# Nanobody edits at the C-terminal surface of a cyanobacterial acetyltransferase

The target is an L-methionine sulfoximine/L-methionine sulfone acetyltransferase from Cyanobacteriota: MDSRDLADASISVRPSKRQDYSAVASIYNQAIATGGMTFHEQELSAGYIQRWVEGFCDRESLLVLVYNDQILGWGVVKRYSDRTGYRFCCETSIYLDSAETGKGYGSILQKALLQKAVELNYHHVVLKIVASNQGSIRFHEQFGFETVGIQEEIGFTHGRWHDVAIMQLILPAH

The starting binder is a 113-residue nanobody (VHH), numbered sequentially along its chain: QVQLQESGGGLVQAGGSLRLSCAASGNPSDLAIIGWYRQAPGKEREFVAAILLDAILSYADSVKGRFTISRDNAKNTVYLQMNSLKPEDTAVYYCASKAGKYWGQGTQVTVSS

Backbone model:
């Protein structure tokens, strides 16, 4: 058991604040550099994150996982589409600092993100995972997500084509 | 293969309590959401309560404050504690997973006045 288990009360998930955006950008830039996690290709700034969040409506939210004032990861709930028939569908994404994976932090963040989706009155959660990222697919399956389709060669980064798995979860009635 | 087995039903006086159990087995992804539904004679099956893993809880309005759903992940068992029972709670209670994709056989709850 590492020293962070002794400080579990210091681990929390909360809505993001302006001072978090540099850390959010830094974590996202790790995913960009890795390839096969997101199809953005240029590094993002704190200012980009700020403008992104400023565009959110009241049913969209950026959450951060915090340990002793450090941002270890983030997740986002966004409306799936502007068409009103989709008003109960959201899309989620979750990212951890690469040094912090495999430690149970992803589960803490994911539970909070799904709780937020329930609080925002969503029924259906959809997400996209590059198909080669089997670890992320298995992680989401533990939360009840299932793959509904594979989009072949839909993305191109780092000189190669990528397939994307579309996964879904229908939340408990509420 | 998902298997769901309800137990704990029976006859109880109005105002009494019962605790239903749902023993579940199968792939973890198929068991992430487990819920309770009920069907009274001549009525449509209706939602009662659901739990996602051990954390996210949902209740029908008709049972809020009287029923509590909980989960023991070590035993793969979901419980429905039913307090302050009323004759209108009389029904066959079904355990279901994955939003009603998989169903148990049901357990009868009868509340007499």
């Amino acid at each position: 058991m590492d020293s962070r288990d002794l400080a579990d009360a210091s681990i929390s998930v909360r809505p993001s604040k302006r001072q978090d955006y540099s850390a959010v950008a830094s974590i996202y830039n790790q995913a960009i550099a890795t390839g096969g996690m997101t199809f953005h290709e240029q590094e993002l700034s704190a200012g980009y994150i700020q403008r992104w969040v400023e565009g959110f409506c009241d049913r969209e939210s950026l959450l951060v996982l915090v340990y002793n004032d450090q941002i270890l990861g983030w997740g986002v709930v966004k409306r799936y589409s502007d068409r009103t028939g989709y008003r109960f569908c959201c899309e989620t994404s979750i990212y951890l600092d690469s040094a912090e994976t495999g430690k149970g932090y992803g589960s803490i963040l994911q539970k909070a993100l799904l709780q937020k989706a329930v609080e925002l009155n969503y029924h259906h959660v959809v997400l996209k995972i590059v198909a080669s990222n089997q670890g992320s697919i298995r992680f989401h399956e533990q939360f009840g997500f299932e793959t509904v389709g594979i989009q072949e060669e839909i993305g191109f980064t780092h000189g190669r084509w990528h397939d994307v798995a579309i996964m879904q979860l229908i939340l408990p009635a509420h | 293969q998902v298997q769901l087995q309800e137990s704990g039903g029976g006859l109880v006086q109005a105002g009494g309590s019962l605790r239903l159990s749902c023993a579940a087995s199968g792939n973890p992804s198929d068991l992430a959401i487990i819920g309770w539904y009920r069907q009274a004679p001549g009525k449509e099956r209706e939602f009662v309560a659901a739990i996602l893993l051990d954390a996210i809880l949902s209740y029908a309005d008709s049972v809020k404050g009287r029923f509590t759903i909980s989960r023991d992940n070590a035993k793969n068992t979901v419980y429905l504690q039913m307090n302050s029972l009323k004759p209108e709670d009389t029904a066959v209670y079904y355990c279901a997973s994955k939003a009603g994709k998989y169903w148990g056989q049901g357990t009868q709850v009868t509340v007499s006045s």

The site spans the target helix bearing Lys111, Leu114 and Gln115, the segment from Glu141 to Glu146, and the C-terminal tail around Pro172. Each mutant is compared with the incumbent, the best design so far. All structures and binding effects are computed estimates that would require experimental confirmation.

## CDR1 and CDR2 at Phe143 and the target's tail

Mutant 1 combines Ala32→Met and Ile33→Leu in CDR1 with Leu52→Phe in CDR2. Ala32 rests on target Phe143 and Ile33 on Pro172, while Leu52 only grazes Leu114, Phe143 and Pro172. Following these edits, predicted binding is essentially unaltered, and the starting design remains the incumbent. Met32 and Leu33 keep their partners, and Phe52 packs against target Leu114, Leu171 and Pro172. Losses elsewhere, including the salt bridge from binder Asp54 to target Lys111, may offset the added packing.

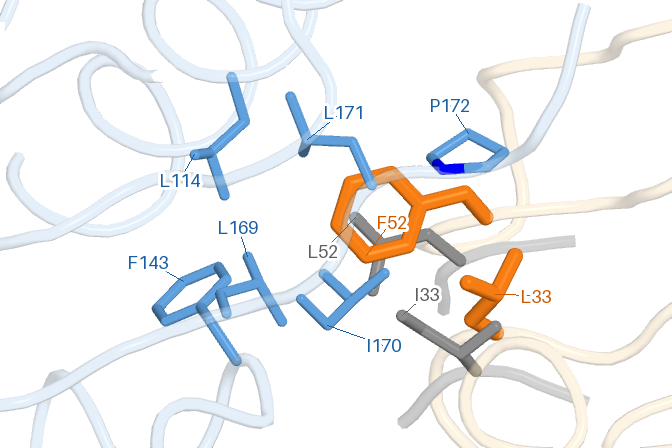
Leu52→Phe and Ile33→Leu near target Leu114, Phe143 and Pro172, with old side chains gray, new ones orange and target residues blue. Each close-up shows one of several predicted models, with close polar atoms joined by dashes; the description keeps to bonds found in a majority of the models.

Mutant 2 carries Ile33→Phe alone, replacing the side chain on target Pro172. With this edit, the modelled complex seems just as tightly bound. The ring reaches Leu171 as well as Pro172, but binder Ser58 loses its hydrogen bond to the target Ala173 backbone. Extra nonpolar bulk apparently fits without net benefit.

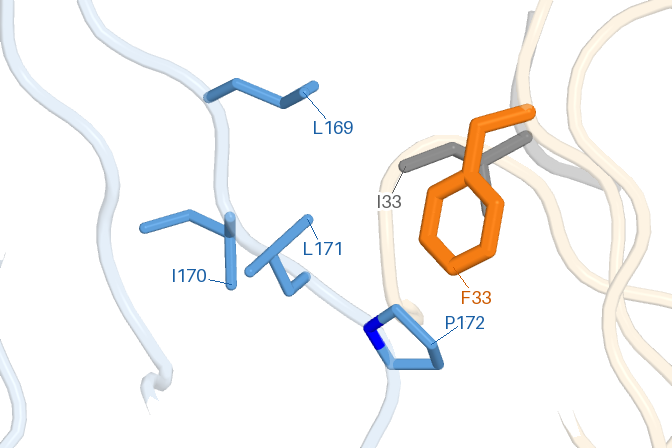
Ile33→Phe beside target Leu169, Ile170, Leu171 and Pro172.

In mutant 3, the same Pro172 contact is edited by Ile33→Arg, which is predicted to impair binding severely. No reliable pose emerges. A charged group is probably costly to bury against this nonpolar stretch of the tail.

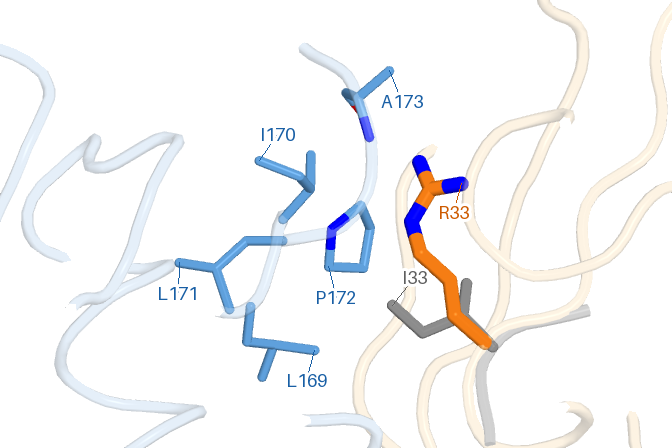
Ile33→Arg beside the target segment from Leu169 to Ala173.

Mutant 4 shortens the side chain on target Pro172 with Ile33→Val. Following the edit, computed binding is about the same. Val33 still meets Pro172, although binder Ser29 and Ala32 lose their packing. Position 33 seems to depend more on hydrophobic character than on size.

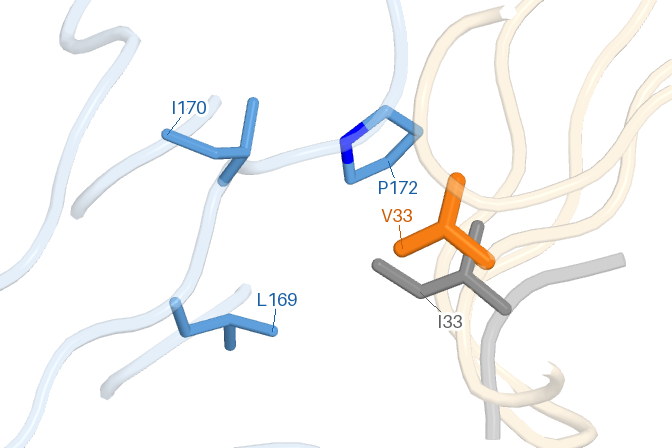
Ile33→Val with target Leu169, Ile170 and Pro172.

Mutant 5 combines Ile33→Met, Ile56→Arg and Ser58→Arg. Ile33 contacts target Pro172, Ile56 lies on Leu114 and Gln115, and Ser58 touches His174 and hydrogen-bonds to the Ala173 backbone. With these edits, the modelled complex seems far more loosely bound, and its arrangement is uncertain. Arg56 would bring positive charge near target Leu114 and Lys111, a plausible penalty, but no edit is isolated.

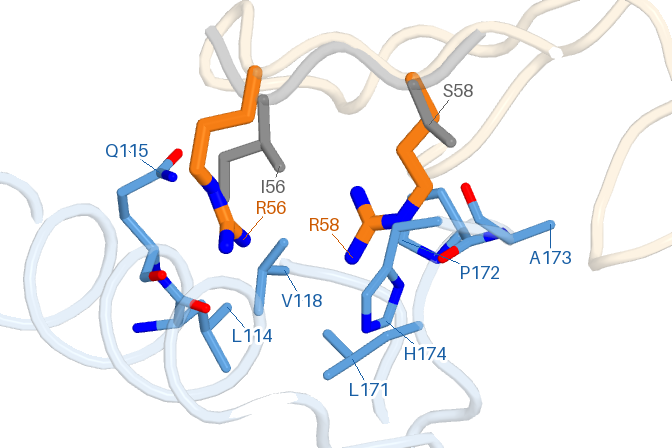
Ile56→Arg and Ser58→Arg, laid onto the incumbent's pose, near target Leu114, Gln115, Ala173 and His174.

Mutant 6 models Ala32→Phe at the contact with target Phe143, and this appears to leave binding largely unaffected. The ring packs on Gln142 and Phe143, and the nanobody shifts, with Ile56 exchanging its helix packing for a backbone hydrogen bond to target Gln115. The added surface seems to rearrange contacts without improving them.

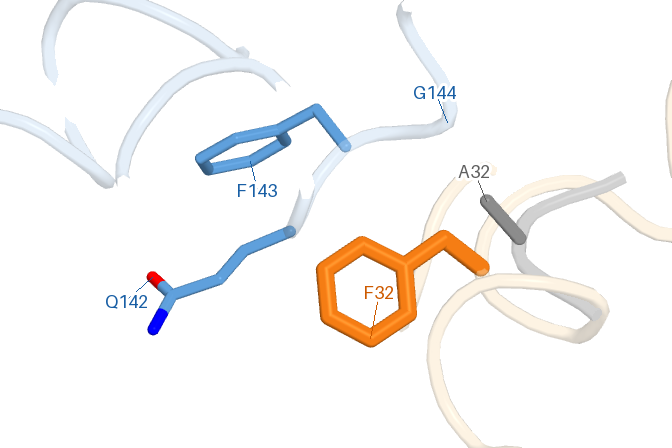
Ala32→Phe next to target Gln142, Phe143 and Gly144.

## CDR2 along the Lys111 helix, with edits in CDR1

Mutant 7 combines Leu53→Gly, Asp54→Glu and Ser58→Arg. Leu53 packs on target Phe143, Asp54 pairs with Lys111, and Ser58 meets Ala173 and His174. Following these edits, predicted binding is little changed. Gly53 and Glu54 make no stable contact, whereas Arg58 lies against target Val118 and His174 and hydrogen-bonds to the latter. The pose shifts and binder Leu57 engages target Gln115 and Pro172, which may compensate for the losses.

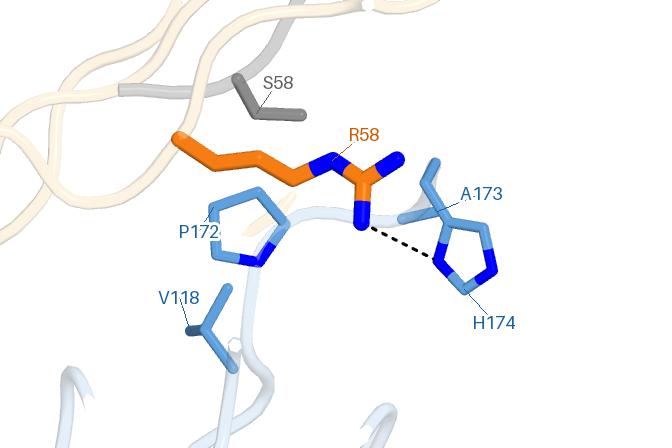
Ser58→Arg among target Val118, Pro172, Ala173 and His174.

Mutant 8 carries Ala32→Tyr, Ile56→Leu and Ser58→Tyr, altering contacts with target Phe143, the helix and the tail, respectively. With these edits, the complex is predicted to be more loosely bound. It has no dependable pose to interpret. Since Phe is tolerated at 32, ring size at that position is unlikely to be the whole explanation.

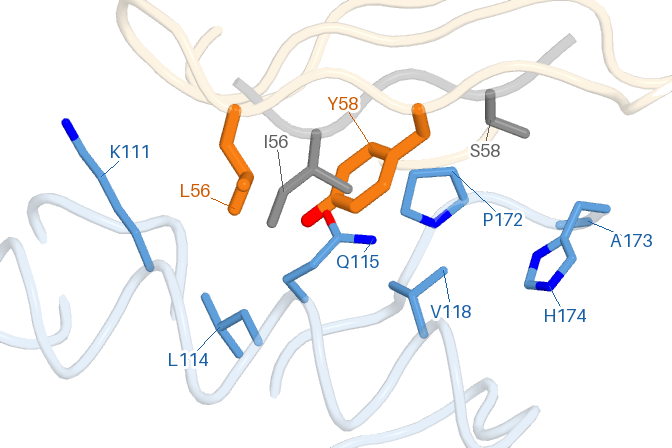
Ser58→Tyr and Ile56→Leu near target Leu114, Gln115, Val118 and His174.

Mutant 9 models Leu52→Gly, removing a side chain that only brushes target Leu114, Phe143 and Pro172, and this appears to impair binding greatly. The nanobody has no well-defined placement. Leu52 may fill nonpolar space or support the shape of CDR2, roles that its light contacts would understate.

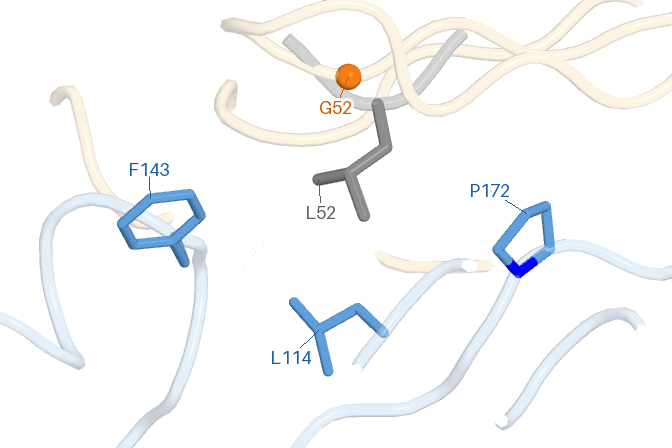
Leu52→Gly facing target Leu114, Phe143 and Pro172.

Mutant 10 introduces Leu52→Tyr, Ile56→Trp and Ser58→Tyr, where the original residues border target Leu114, Gln115 and the tail. Following these edits, predicted binding is reduced, and the pose is unresolved. Several large rings may crowd CDR2, although their separate effects are unknown.

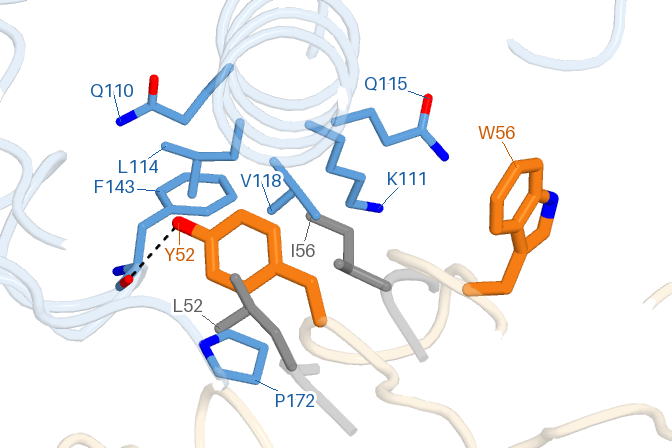
Leu52→Tyr and Ile56→Trp near target Lys111, Leu114, Gln115 and Phe143.

Mutant 11 combines Ser29→His, Leu52→Arg and Ile56→Leu. Ser29 touches target Glu141, Leu52 skims the patch around Phe143, and Ile56 rests on the helix. With these edits, the modelled complex seems much more loosely bound, with no credible pose. Placing Arg52 in a nonpolar patch near target Lys111 is a likely cause, though the other edits may contribute.

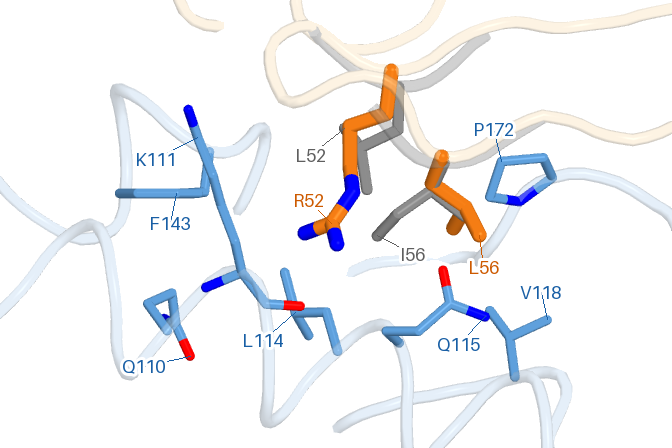
Leu52→Arg and Ile56→Leu, laid onto the incumbent's pose, near target Lys111, Leu114, Gln115 and Phe143.

Mutant 12 models Ala32→His at target Phe143, and this appears to impair binding. Its pose is uncertain. Because Met and Phe are accepted here, the polarity of the imidazole is a more likely problem than its size.

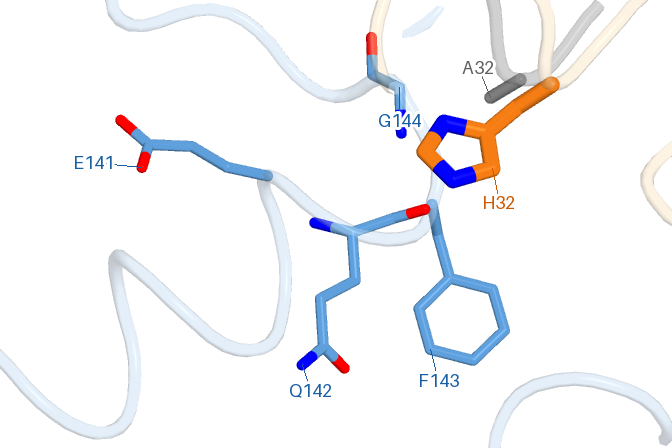
Ala32→His beside target Glu141, Gln142, Phe143 and Gly144.

Mutant 13 combines Ala32→Gly and Leu53→Phe, both at contacts with target Phe143, with Ser58→Tyr at the tail. Following these edits, computed binding is reduced, and no pose can be assigned with confidence. Tyr58 is shared with mutants 8 and 10, which makes it suspect, but it never appears alone.

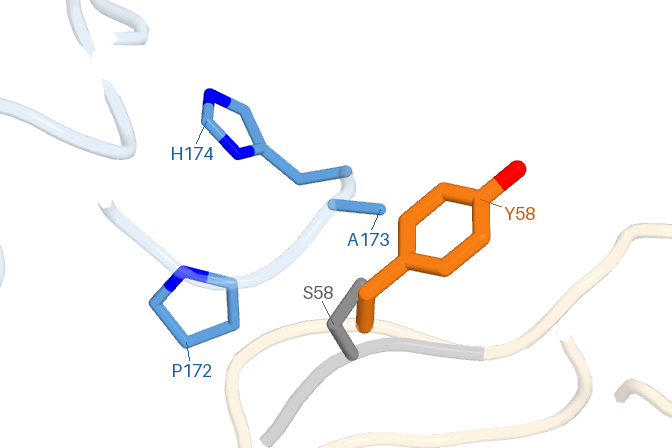
Ser58→Tyr, laid onto the incumbent's pose, beside target Pro172, Ala173 and His174.

## CDR3 and CDR2 across the site

Mutant 14 carries Gly100→Arg in CDR3, where the glycine has no persistent target contact. With this edit, the modelled complex seems more tightly bound, and the mutant becomes the incumbent. Arg100 hydrogen-bonds to target His123. The pose shifts so that binder Leu52 packs on target Lys111, Leu114 and Phe143, and framework Phe47 on Pro172, while Ile56 gives up its helix packing. The long side chain probably supplies an anchor beyond the reach of glycine.

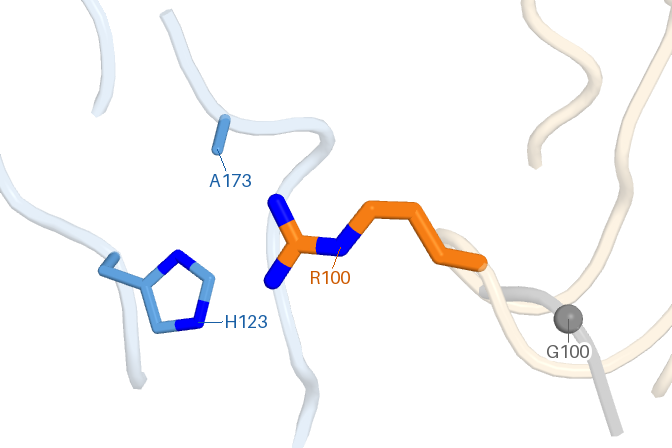
Gly100→Arg with target His123 and Ala173.

Mutant 15 adds Asp54→Leu to the Arg100 design, replacing the salt-bridge partner of target Lys111. This is predicted to impair binding severely. Leu54 finds no lasting contact. The lost bridge may not explain everything, since mutants 1 and 7 lose it without net cost. Both retain an acid at 54, so negative charge or polarity there may matter in itself.

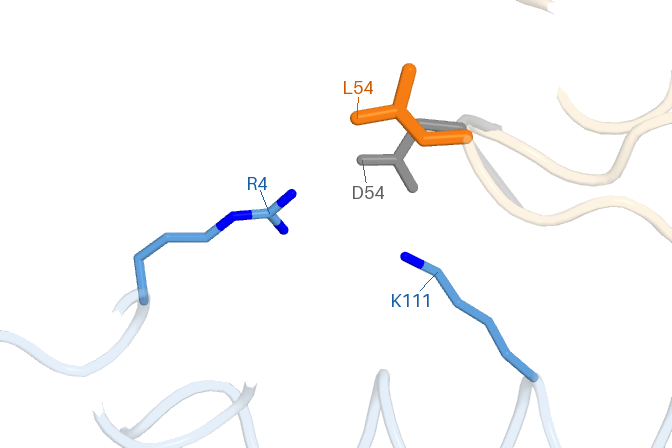
Asp54→Leu with target Arg4 and Lys111.

Mutant 16 carries Leu52→Gln, at a residue now packed against target Lys111, Leu114 and Phe143. Following the edit, predicted binding is sharply reduced, and the pose is indeterminate. Gln is close to Leu in size, so the result suggests a need for a nonpolar side chain, consistent with Phe being the only tolerated replacement tested.

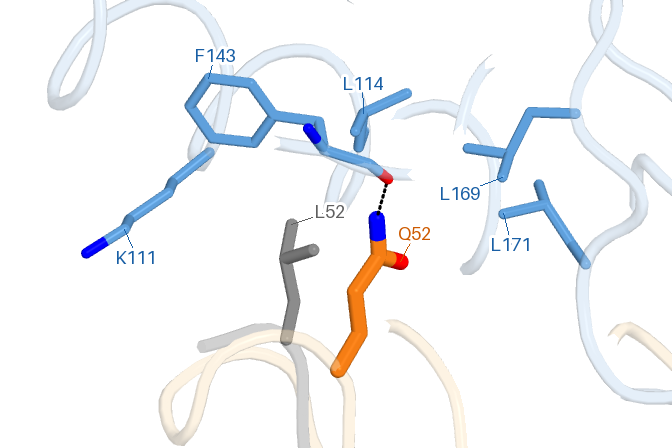
Leu52→Gln among target Lys111, Leu114, Phe143 and Leu171.

Mutant 17 combines Ile56→Pro, Ser58→Pro and Lys98→Arg. In the incumbent, the Ile56 backbone hydrogen-bonds to target Gln115, Ser58 lightly contacts Val118, and Lys98 forms a salt bridge with Glu146. With these edits, the modelled complex seems more tightly bound, and all three are carried forward alongside Arg100. Pro56 preserves the backbone bond, and Pro58 packs on target Val118 and Glu119. Arg98 keeps the salt bridge, packs against Glu146 and adds a hydrogen bond to the target Gly144 backbone. The prolines may stiffen CDR2 while the guanidinium offers more hydrogen-bond donors, but the gain cannot be divided among them.

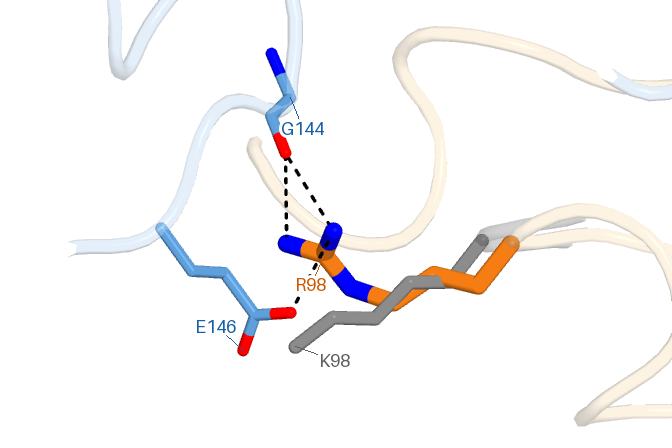
Lys98→Arg beside target Gly144 and Glu146.

Mutant 18 models Pro28→Lys, Asp30→Ser and Pro58→Ala. The first two positions lack stable target contacts, while Pro58 rests on target Val118 and Glu119. Together the edits appear to impair binding, and the incumbent stands. Lys28 remains unengaged, Ser30 grazes target Glu146, and Ala58 barely reaches Val118. The hydrogen bonds from binder Ser29 and Arg98 to the target backbone disappear, as does binder Ala55 packing on Lys111. Reduced helix packing and more flexible loops are both plausible causes.

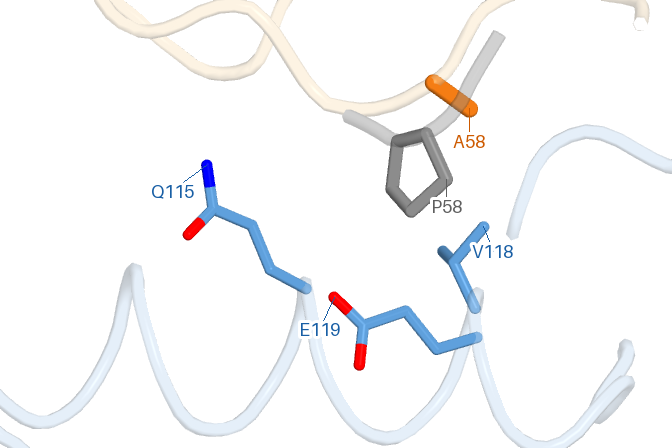
Pro58→Ala near target Gln115, Val118 and Glu119.

## The complete interface

The best design is mutant 17, carrying Ile56→Pro, Ser58→Pro, Lys98→Arg and Gly100→Arg: QVQLQESGGGLVQAGGSLRLSCAASGNPSDLAIIGWYRQAPGKEREFVAAILLDAPLPYADSVKGRFTISRDNAKNTVYLQMNSLKPEDTAVYYCASRARKYWGQGTQVTVSS

It is predicted to bind far better than the starting design, with a confidently modelled interface.

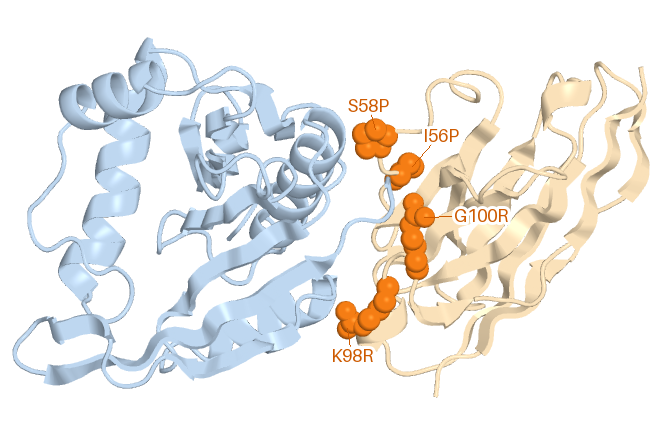
The whole final complex, with the target pale blue, the binder pale orange and side chains that differ from the start as orange spheres.

The predictions favor a nonpolar center on target Leu114, Phe143 and Pro172. Binder position 52 needs a substantial hydrophobic side chain, such as Leu or possibly Phe. Position 33 accepts Ile, Val, Leu or Phe, and position 32 accepts Ala, Met or Phe, with no evident reward for bulk.

Around this center, the models favor an acid at binder position 54 near target Lys111, and Pro56 and Pro58 along the helix together with Arg98 at Gly144 and Glu146. Arg100 is the only edit that improves predicted binding on its own, although its hydrogen bond to target His123 is not among the final design's contacts.

The predictions argue against Arg at 33, Gly or Gln at 52, His at 32 and Leu at 54. Tyr at 58 and Arg at 52 also look unfavorable, on the weaker evidence of combined edits.